Nanobody edits against a Mytilus temptin-like protein

The starting design was a 114-residue nanobody, set against a temptin-like protein from Mytilus through its three binding loops (CDRs) and part of its framework. Outcomes and structures alike reflect how a computer model saw the interface; nothing was measured at the bench.

Target, possibly a single domain: MWTYSLVIVLNIQIYSCKPSYRDYIPNGYIVPNPCFSPGVWDAVGHYNPVHHTLIKNQFGVDYGSEARWSHGLCRMDSDRDNKTNGEELGDPNCDWFTGEIPTVKPIGHPGICEPVGSPWCIREQGFTCNDLENSANLKP

Starting binder: QVQLVETGGGLVQPGGSLRLSCTASGFPRSRPIMTWYRQAPGKQRELVAVIYRNEKNKNYTDSVRGRFTISRDNTKNMVYLQMNSLKPEDTAVYYCNVFPSRSWGQGTQVTVSS

This is the structural model for those sequences.
Amino acid sequence: MWTYSLVIVLNIQIYSCKPSYRDYIPNGYIVPNPCFSPGVWDAVGHYNPVHHTLIKNQFGVDYGSEARWSHGLCRMDSDRDNKTNGEELGDPNCDWFTGEIPTVKPIGHPGICEPVGSPWCIREQGFTCNDLENSANLKP
Amino acid sequence: QVQLVETGGGLVQPGGSLRLSCTASGFPRSRPIMTWYRQAPGKQRELVAVIYRNEKNKNYTDSVRGRFTISRDNTKNMVYLQMNSLKPEDTAVYYCNVFPSRSWGQGTQVTVSS
């Protein structure tokens, strides 16, 4: 009786970790991978799709500066591909709040200029999908 | 093709300081993300510091935070690493790089020993 109560308390505290960054942006769990369809990019603020590396993309930098999914962050074009972060993440009107279910699907990655490898995006960010693949394999 | 030349390494006593410089040629169009890596003998190359297009945005690996400072001269495409309070574990060959380029310079040796 006594011992099982302690286990329950410990399990509750273990599971009450702070939420994932993906919970604080619209469609954070289904951000499209610009180099592999139908893949997703879980580490949205980084150039590695899985790992939170030391190197952040510009969306990750802008998120850190804004500290939340603000109206300002939503209106930015962090990757400079002429789509706002809100347009890409499925919050085109910047009216989504944490905990809501977005009604618009994401159409792109806010930190990776798309189409990757296009003349415009090469000028803005300077990499191809092969470069991103190599960066994804690098350990932080 | 991007070419990178690291300078400023040397032998220094624990607690000492060194300033590394990175001279780049054939660089990309804009102010790319610039990095410093290091590789100790028998270890994998590890990222040490990063500086973004806006030079006020910087980050460091935990083992050097507060001791190392990355900086850049955006007009000259030069990157620096000021290393203070050096420890024997900072001994490594140091490399700068243009993220995500696969081209590496020769590096510069930093040795911290009594």

Numbering runs sequentially along each chain, not by an antibody scheme. The binder's Ile33, Leu47, Val50 and Phe99 covered a hydrophobic patch formed by the target's loop residues Tyr47, Leu54 and Ile55. In CDR2, Tyr52 and Asn59 hydrogen-bonded to the target backbone at Lys56 and Leu54, while Tyr52 and Asn57 leaned on its helical Val61. CDR1's Arg29 bonded to the backbone of target Arg123. In CDR3, Pro100 rested on target Phe127 and Arg102 formed a salt bridge with target Asp131.

Mutant 1. p.Ile33Val + p.Asn59Leu left predicted binding about the same and was not kept. In CDR1, the shorter valine only grazed the target's Tyr47 and Ile55. In CDR2, leucine, with no polar side chain, lost asparagine's hydrogen bond and contact with target Leu54. The binder moved and its Arg53 found new partners, which may have offset these losses.

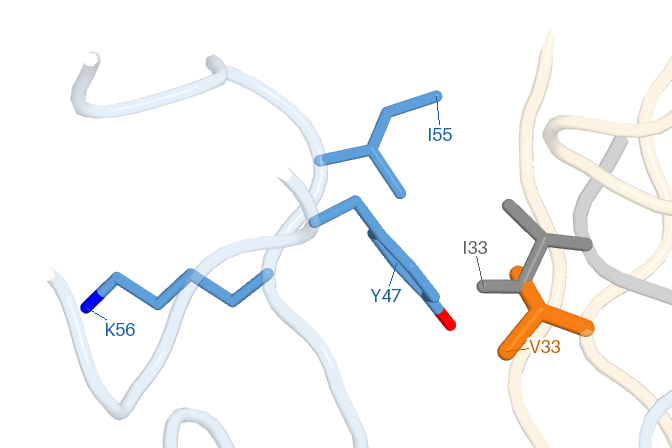
Close-up of p.Ile33Val with target Tyr47, Ile55 and Lys56; the old side chain is gray, the new one orange and the target's residues blue. Each close-up shows one of several predicted models, with close polar atoms joined by dashes; a bond that most other predictions lack is treated as absent in the text.

Mutant 2. With p.Tyr52Phe + p.Phe99Tyr, predicted binding was much weaker. One edit removed a hydroxyl from the CDR2 residue that had bonded to target Lys56; the other added one to the CDR3 ring over the hydrophobic patch. The model could not place this binder reliably, so neither edit could be singled out.

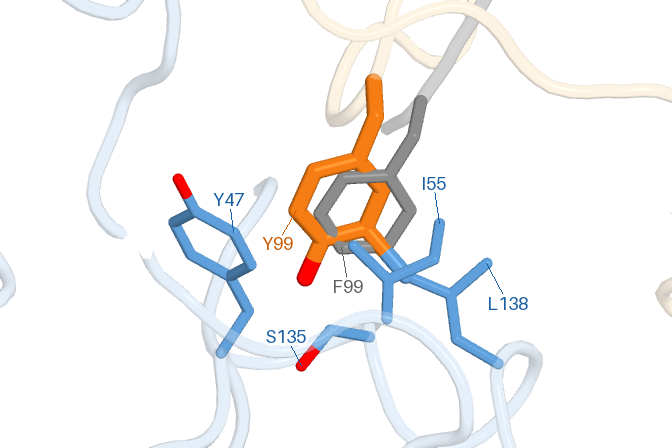
Close-up of p.Phe99Tyr with target Tyr47, Ile55, Ser135 and Leu138.

Mutant 3. p.Pro100Phe + p.Arg102Asn, both in CDR3, weakened predicted binding. The edits replaced the rigid proline against target Phe127 and removed the charge that had paired with target Asp131. Either could have mattered, but the predicted arrangement was too uncertain to reveal new contacts.

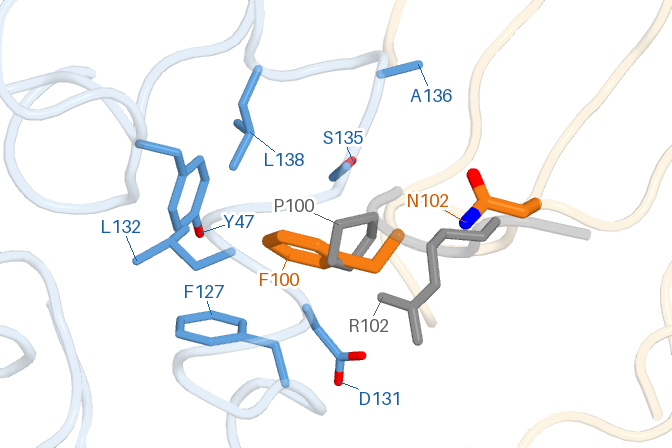
Close-up of p.Pro100Phe + p.Arg102Asn with target residues including Phe127 and Asp131.

Mutant 4. Predicted binding was essentially unchanged by p.Tyr52Thr + p.Arg102Thr, so the starting design stayed. Thr52 no longer held the target's Lys56 or Val61, and Thr102 traded the salt bridge for contact with target Asn134. New contacts from binder Arg29 and Ile33 may have compensated. Neither original side chain seemed indispensable at this stage.

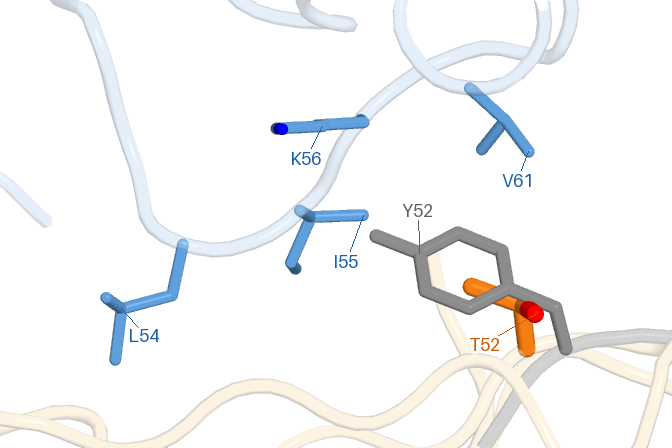
Close-up of p.Tyr52Thr with target Leu54, Ile55, Lys56 and Val61.

Mutant 5. p.Pro32Arg gave stronger predicted binding and became the best design so far. The CDR1 proline had made no consistent contact, and arginine only brushed the target's Gln125 and Gly126. Elsewhere, binder Arg53 gained a salt bridge with target Glu124, and Arg102 a hydrogen bond to the Gly126 backbone. The benefit may have been indirect, since replacing proline frees a loop's backbone.

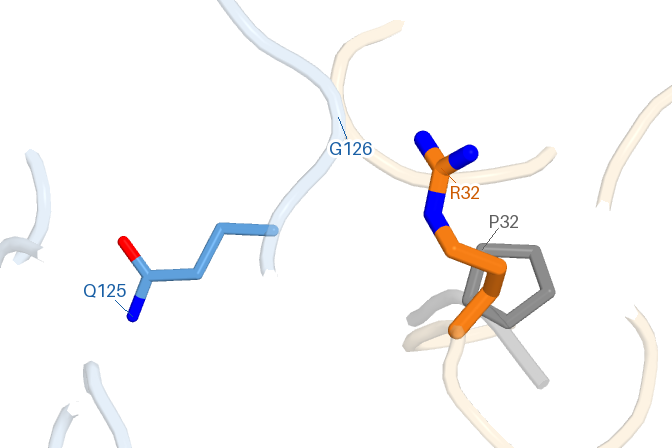
Close-up of p.Pro32Arg with target Gln125 and Gly126.

Mutant 6. Predicted binding fell with p.Pro100Leu. Leucine still touched target Phe127 but exchanged Asp131 for Ser135, and both interactions gained in mutant 5 disappeared, although binder Arg32 made new backbone bonds. Proline's ring may have held CDR3 in a shape that a flexible hydrophobic side chain could not maintain.

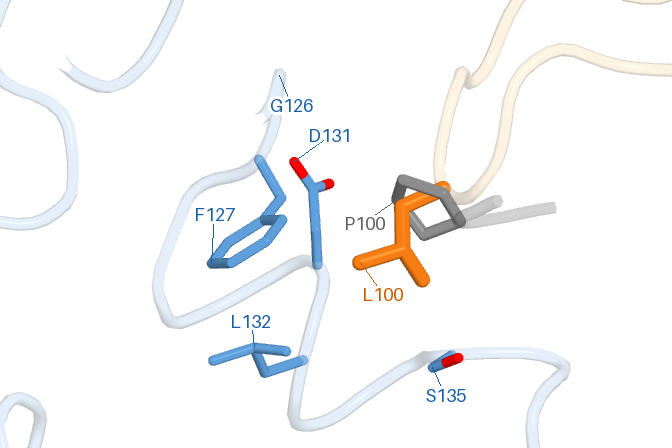
Close-up of p.Pro100Leu with target residues including Phe127, Asp131 and Ser135.

Mutant 7. p.Pro28Asp + p.Asn57Thr strengthened predicted binding, and both edits were carried forward. Neither residue at CDR1 position 28 engaged the target steadily, and threonine in CDR2 met target Val61 just as asparagine had. The binder's Arg31 and Arg32 settled against the target's helical Arg123 and Gln125, respectively, but the edited residues' own contacts did not explain the gain.

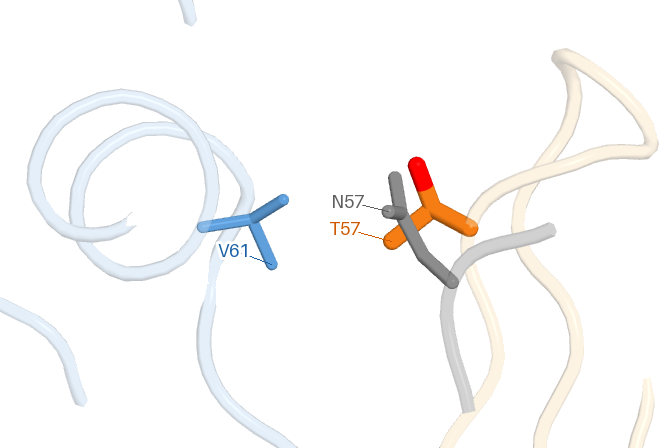
Close-up of p.Asn57Thr with target Val61.

Mutant 8. p.Arg29Phe + p.Thr57Asp made predicted binding stronger, giving a new best design so far. Arg29 had by then lost its hold on the target, and phenylalanine found none. Asp57 kept the contact with target Val61 and added a hydrogen bond to Gln58 on the same helix, despite the like charge of target Asp62 nearby. That bond was a plausible contributor, though the edits came together. Binder Arg102 lost its salt bridge, evidently a tolerable loss.

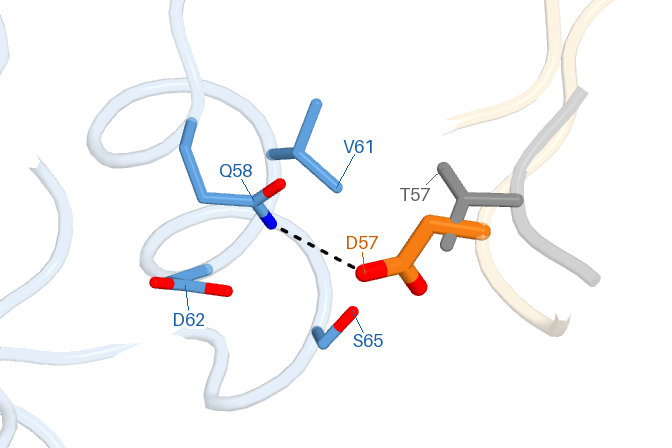
Close-up of p.Thr57Asp with target Gln58, Val61, Asp62 and Ser65.

Mutant 9. Much weaker predicted binding followed p.Arg32Asn + p.Thr35Val, both in CDR1. Arginine had lain along the target's Glu124 and Gln125, whereas the shorter asparagine scarcely reached Gln125. Position 35 skimmed target Ile55 before and after. The binder shifted and its Arg31 lost contacts too, suggesting that reach at position 32 mattered, although Val35 could not be excluded.

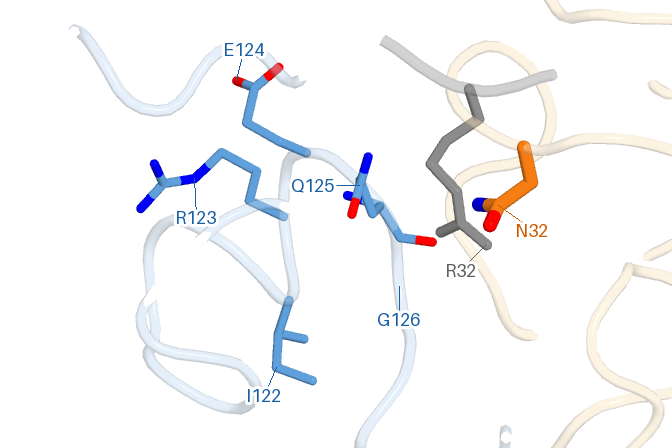
Close-up of p.Arg32Asn with target Ile122 through Gly126.

Mutant 10. p.Ile33Leu + p.Tyr52Trp sharply weakened predicted binding. Leu33 sat more firmly on target Tyr47, and Trp52 kept the Lys56 backbone bond while exchanging contact with Gln58 for Ile55 and Lys56. However, binder Asp57 lost its hydrogen bond to target Gln58, and Arg32 left Glu124. The larger ring may have displaced its neighbours; closer local packing did not guarantee a better interface.

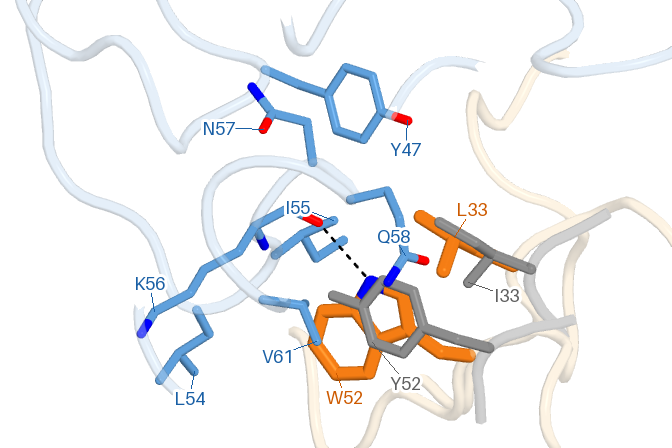
Close-up of p.Ile33Leu + p.Tyr52Trp with target residues including Tyr47, Ile55, Lys56 and Val61.

Mutant 11. With p.Pro100Arg, predicted binding dropped steeply. Proline had nestled against the target's Gly126, Phe127 and Leu138. Arginine kept only Phe127 of these and added contact and a backbone hydrogen bond with Asp131, while binder residues 31, 32 and 52 each lost a contact. As with leucine, the likely cost was proline's compact, rigid shape.

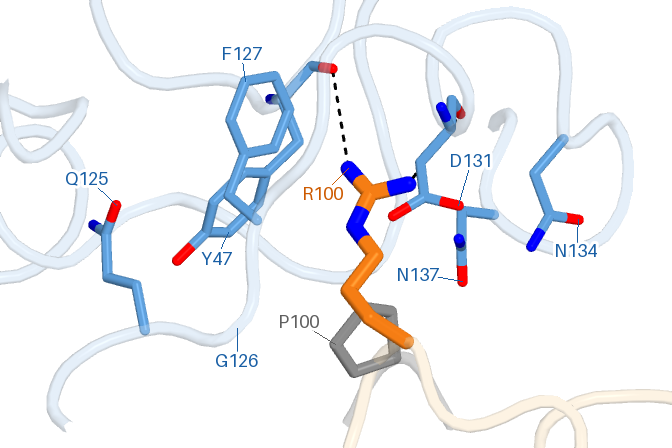
Close-up of p.Pro100Arg with target residues including Gly126, Phe127 and Asp131.

Mutant 12. p.Asp57Ser + p.Phe99Tyr left predicted binding far weaker. Serine lost the bond to target Gln58 and hardly met Val61. Tyrosine stayed on the target's Tyr47 and Ile55 but lost Leu138. A hydroxyl can be costly in a hydrophobic patch, yet Tyr99 again came with a second edit, leaving its share uncertain.

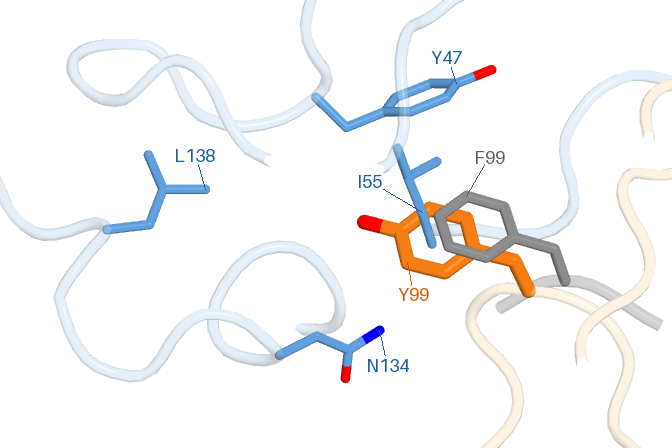
Close-up of p.Phe99Tyr with target Tyr47, Ile55, Asn134 and Leu138.

Mutant 13. Predicted binding grew stronger with p.Arg31Tyr, which was kept. This CDR1 arginine had formed a salt bridge with target Glu124, but also sat near the target's positive Arg80 and Arg123. Tyrosine gave up the bridge and a contact with Trp120 while still lying against Arg123 and Glu124. A neutral ring probably preserved useful packing without the repulsion. Binder Asp28 now reached target Arg123 as well.

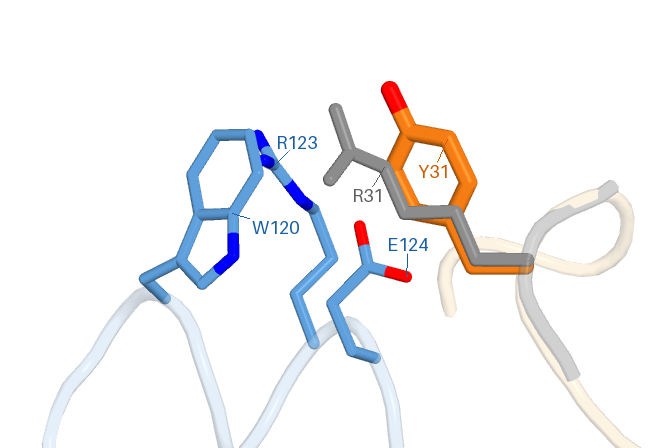
Close-up of p.Arg31Tyr with target Trp120, Arg123 and Glu124.

Mutant 14. p.Phe99Ser produced much weaker predicted binding. Phenylalanine had covered the target's Tyr47, Ile55 and Asn137; small, polar serine made only glancing contacts. The binder changed position, and CDR1 moved from target Arg123 toward Arg80. This single edit suggested that the CDR3 ring anchored the whole arrangement.

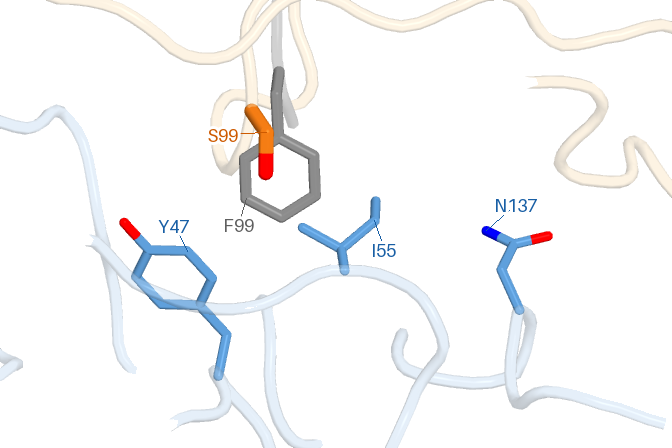
Close-up of p.Phe99Ser with target Tyr47, Ile55 and Asn137.

Mutant 15. Predicted binding was far weaker for p.Asp28Arg + p.Arg102Tyr. Arg28 still touched target Arg123 but now set one positive charge beside another. Tyr102 lay against the target's Asn134 and Ser135 and bonded to their backbones, where arginine had only brushed Asn134. Repulsion may have outweighed those gains, though neither edit was tested alone.

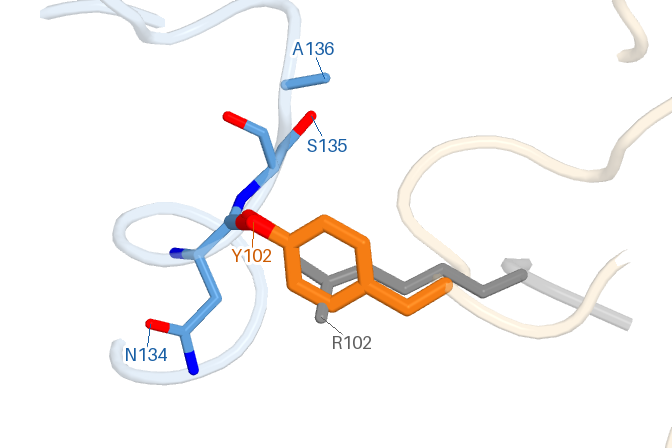
Close-up of p.Arg102Tyr with target Asn134, Ser135 and Ala136.

Mutant 16. p.Asp28Ala + p.Pro100Leu weakened predicted binding. Alanine, short and uncharged, nearly lost touch with target Arg123, while leucine kept target Phe127 but lost Gly126. Because Leu100 had already been unfavorable alone, this result said little about Asp28.

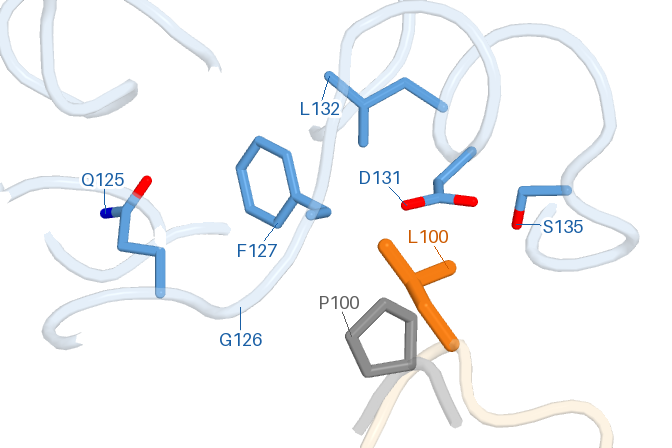
Close-up of p.Pro100Leu with target residues including Gly126 and Phe127.

Mutant 17. p.Asp57Asn, restoring the starting residue, made predicted binding much weaker. Asparagine still met target Val61 and removed the like-charge pairing with Asp62, but it lost the hydrogen bond to Gln58. Since the two side chains are similar in size, the carboxylate, a stronger hydrogen-bond acceptor, appeared to be what counted.

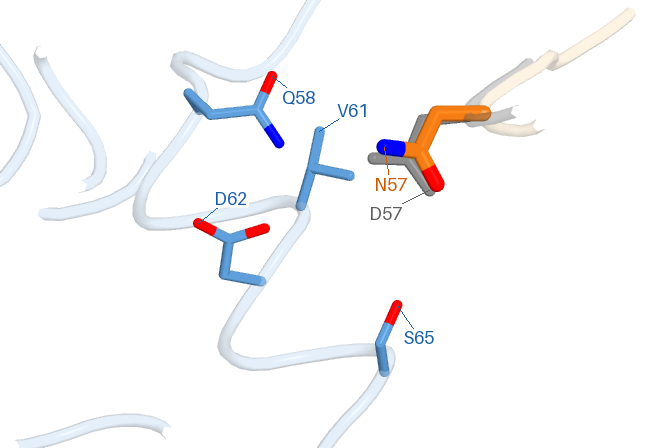
Close-up of p.Asp57Asn with target Gln58, Val61, Asp62 and Ser65.

The best design overall was mutant 13, carrying p.Pro28Asp + p.Arg29Phe + p.Arg31Tyr + p.Pro32Arg + p.Asn57Asp relative to the start. Its predicted binding was far stronger than the starting design's, and its interface was modelled with confidence.

Final binder: QVQLVETGGGLVQPGGSLRLSCTASGFDFSYRIMTWYRQAPGKQRELVAVIYRNEKDKNYTDSVRGRFTISRDNTKNMVYLQMNSLKPEDTAVYYCNVFPSRSWGQGTQVTVSS

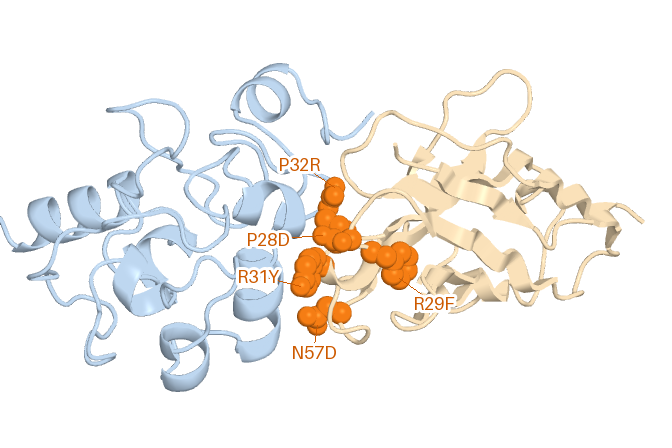
The whole final complex, with the target pale blue, the binder pale orange and side chains that differ from the start as orange spheres.

The predictions favored a binder that held three parts of this target. Over the target's Tyr47 and Ile55, they favored hydrophobic cover from Phe99, supported by Ile33, Leu47 and Val50, with rigid Pro100 against the target's Gly126 and Phe127. At the target's Gln58 and Val61, they favored a carboxylate at binder position 57, with Tyr52 alongside bonding to the Lys56 backbone, although threonine there was tolerated in an early pair. Along the target's Arg123 to Gln125, they favored a neutral aromatic at 31 and a long arginine at 32, with Arg53 pairing with Glu124.

The clearest things to avoid were replacing Pro100, shrinking Phe99 to serine and neutralizing Asp57. Positive charge near target Arg123 also looked unfavorable, at 31 and less certainly at 28. Tyr99, Trp52 and Asn32 were suspect, but appeared only in paired edits.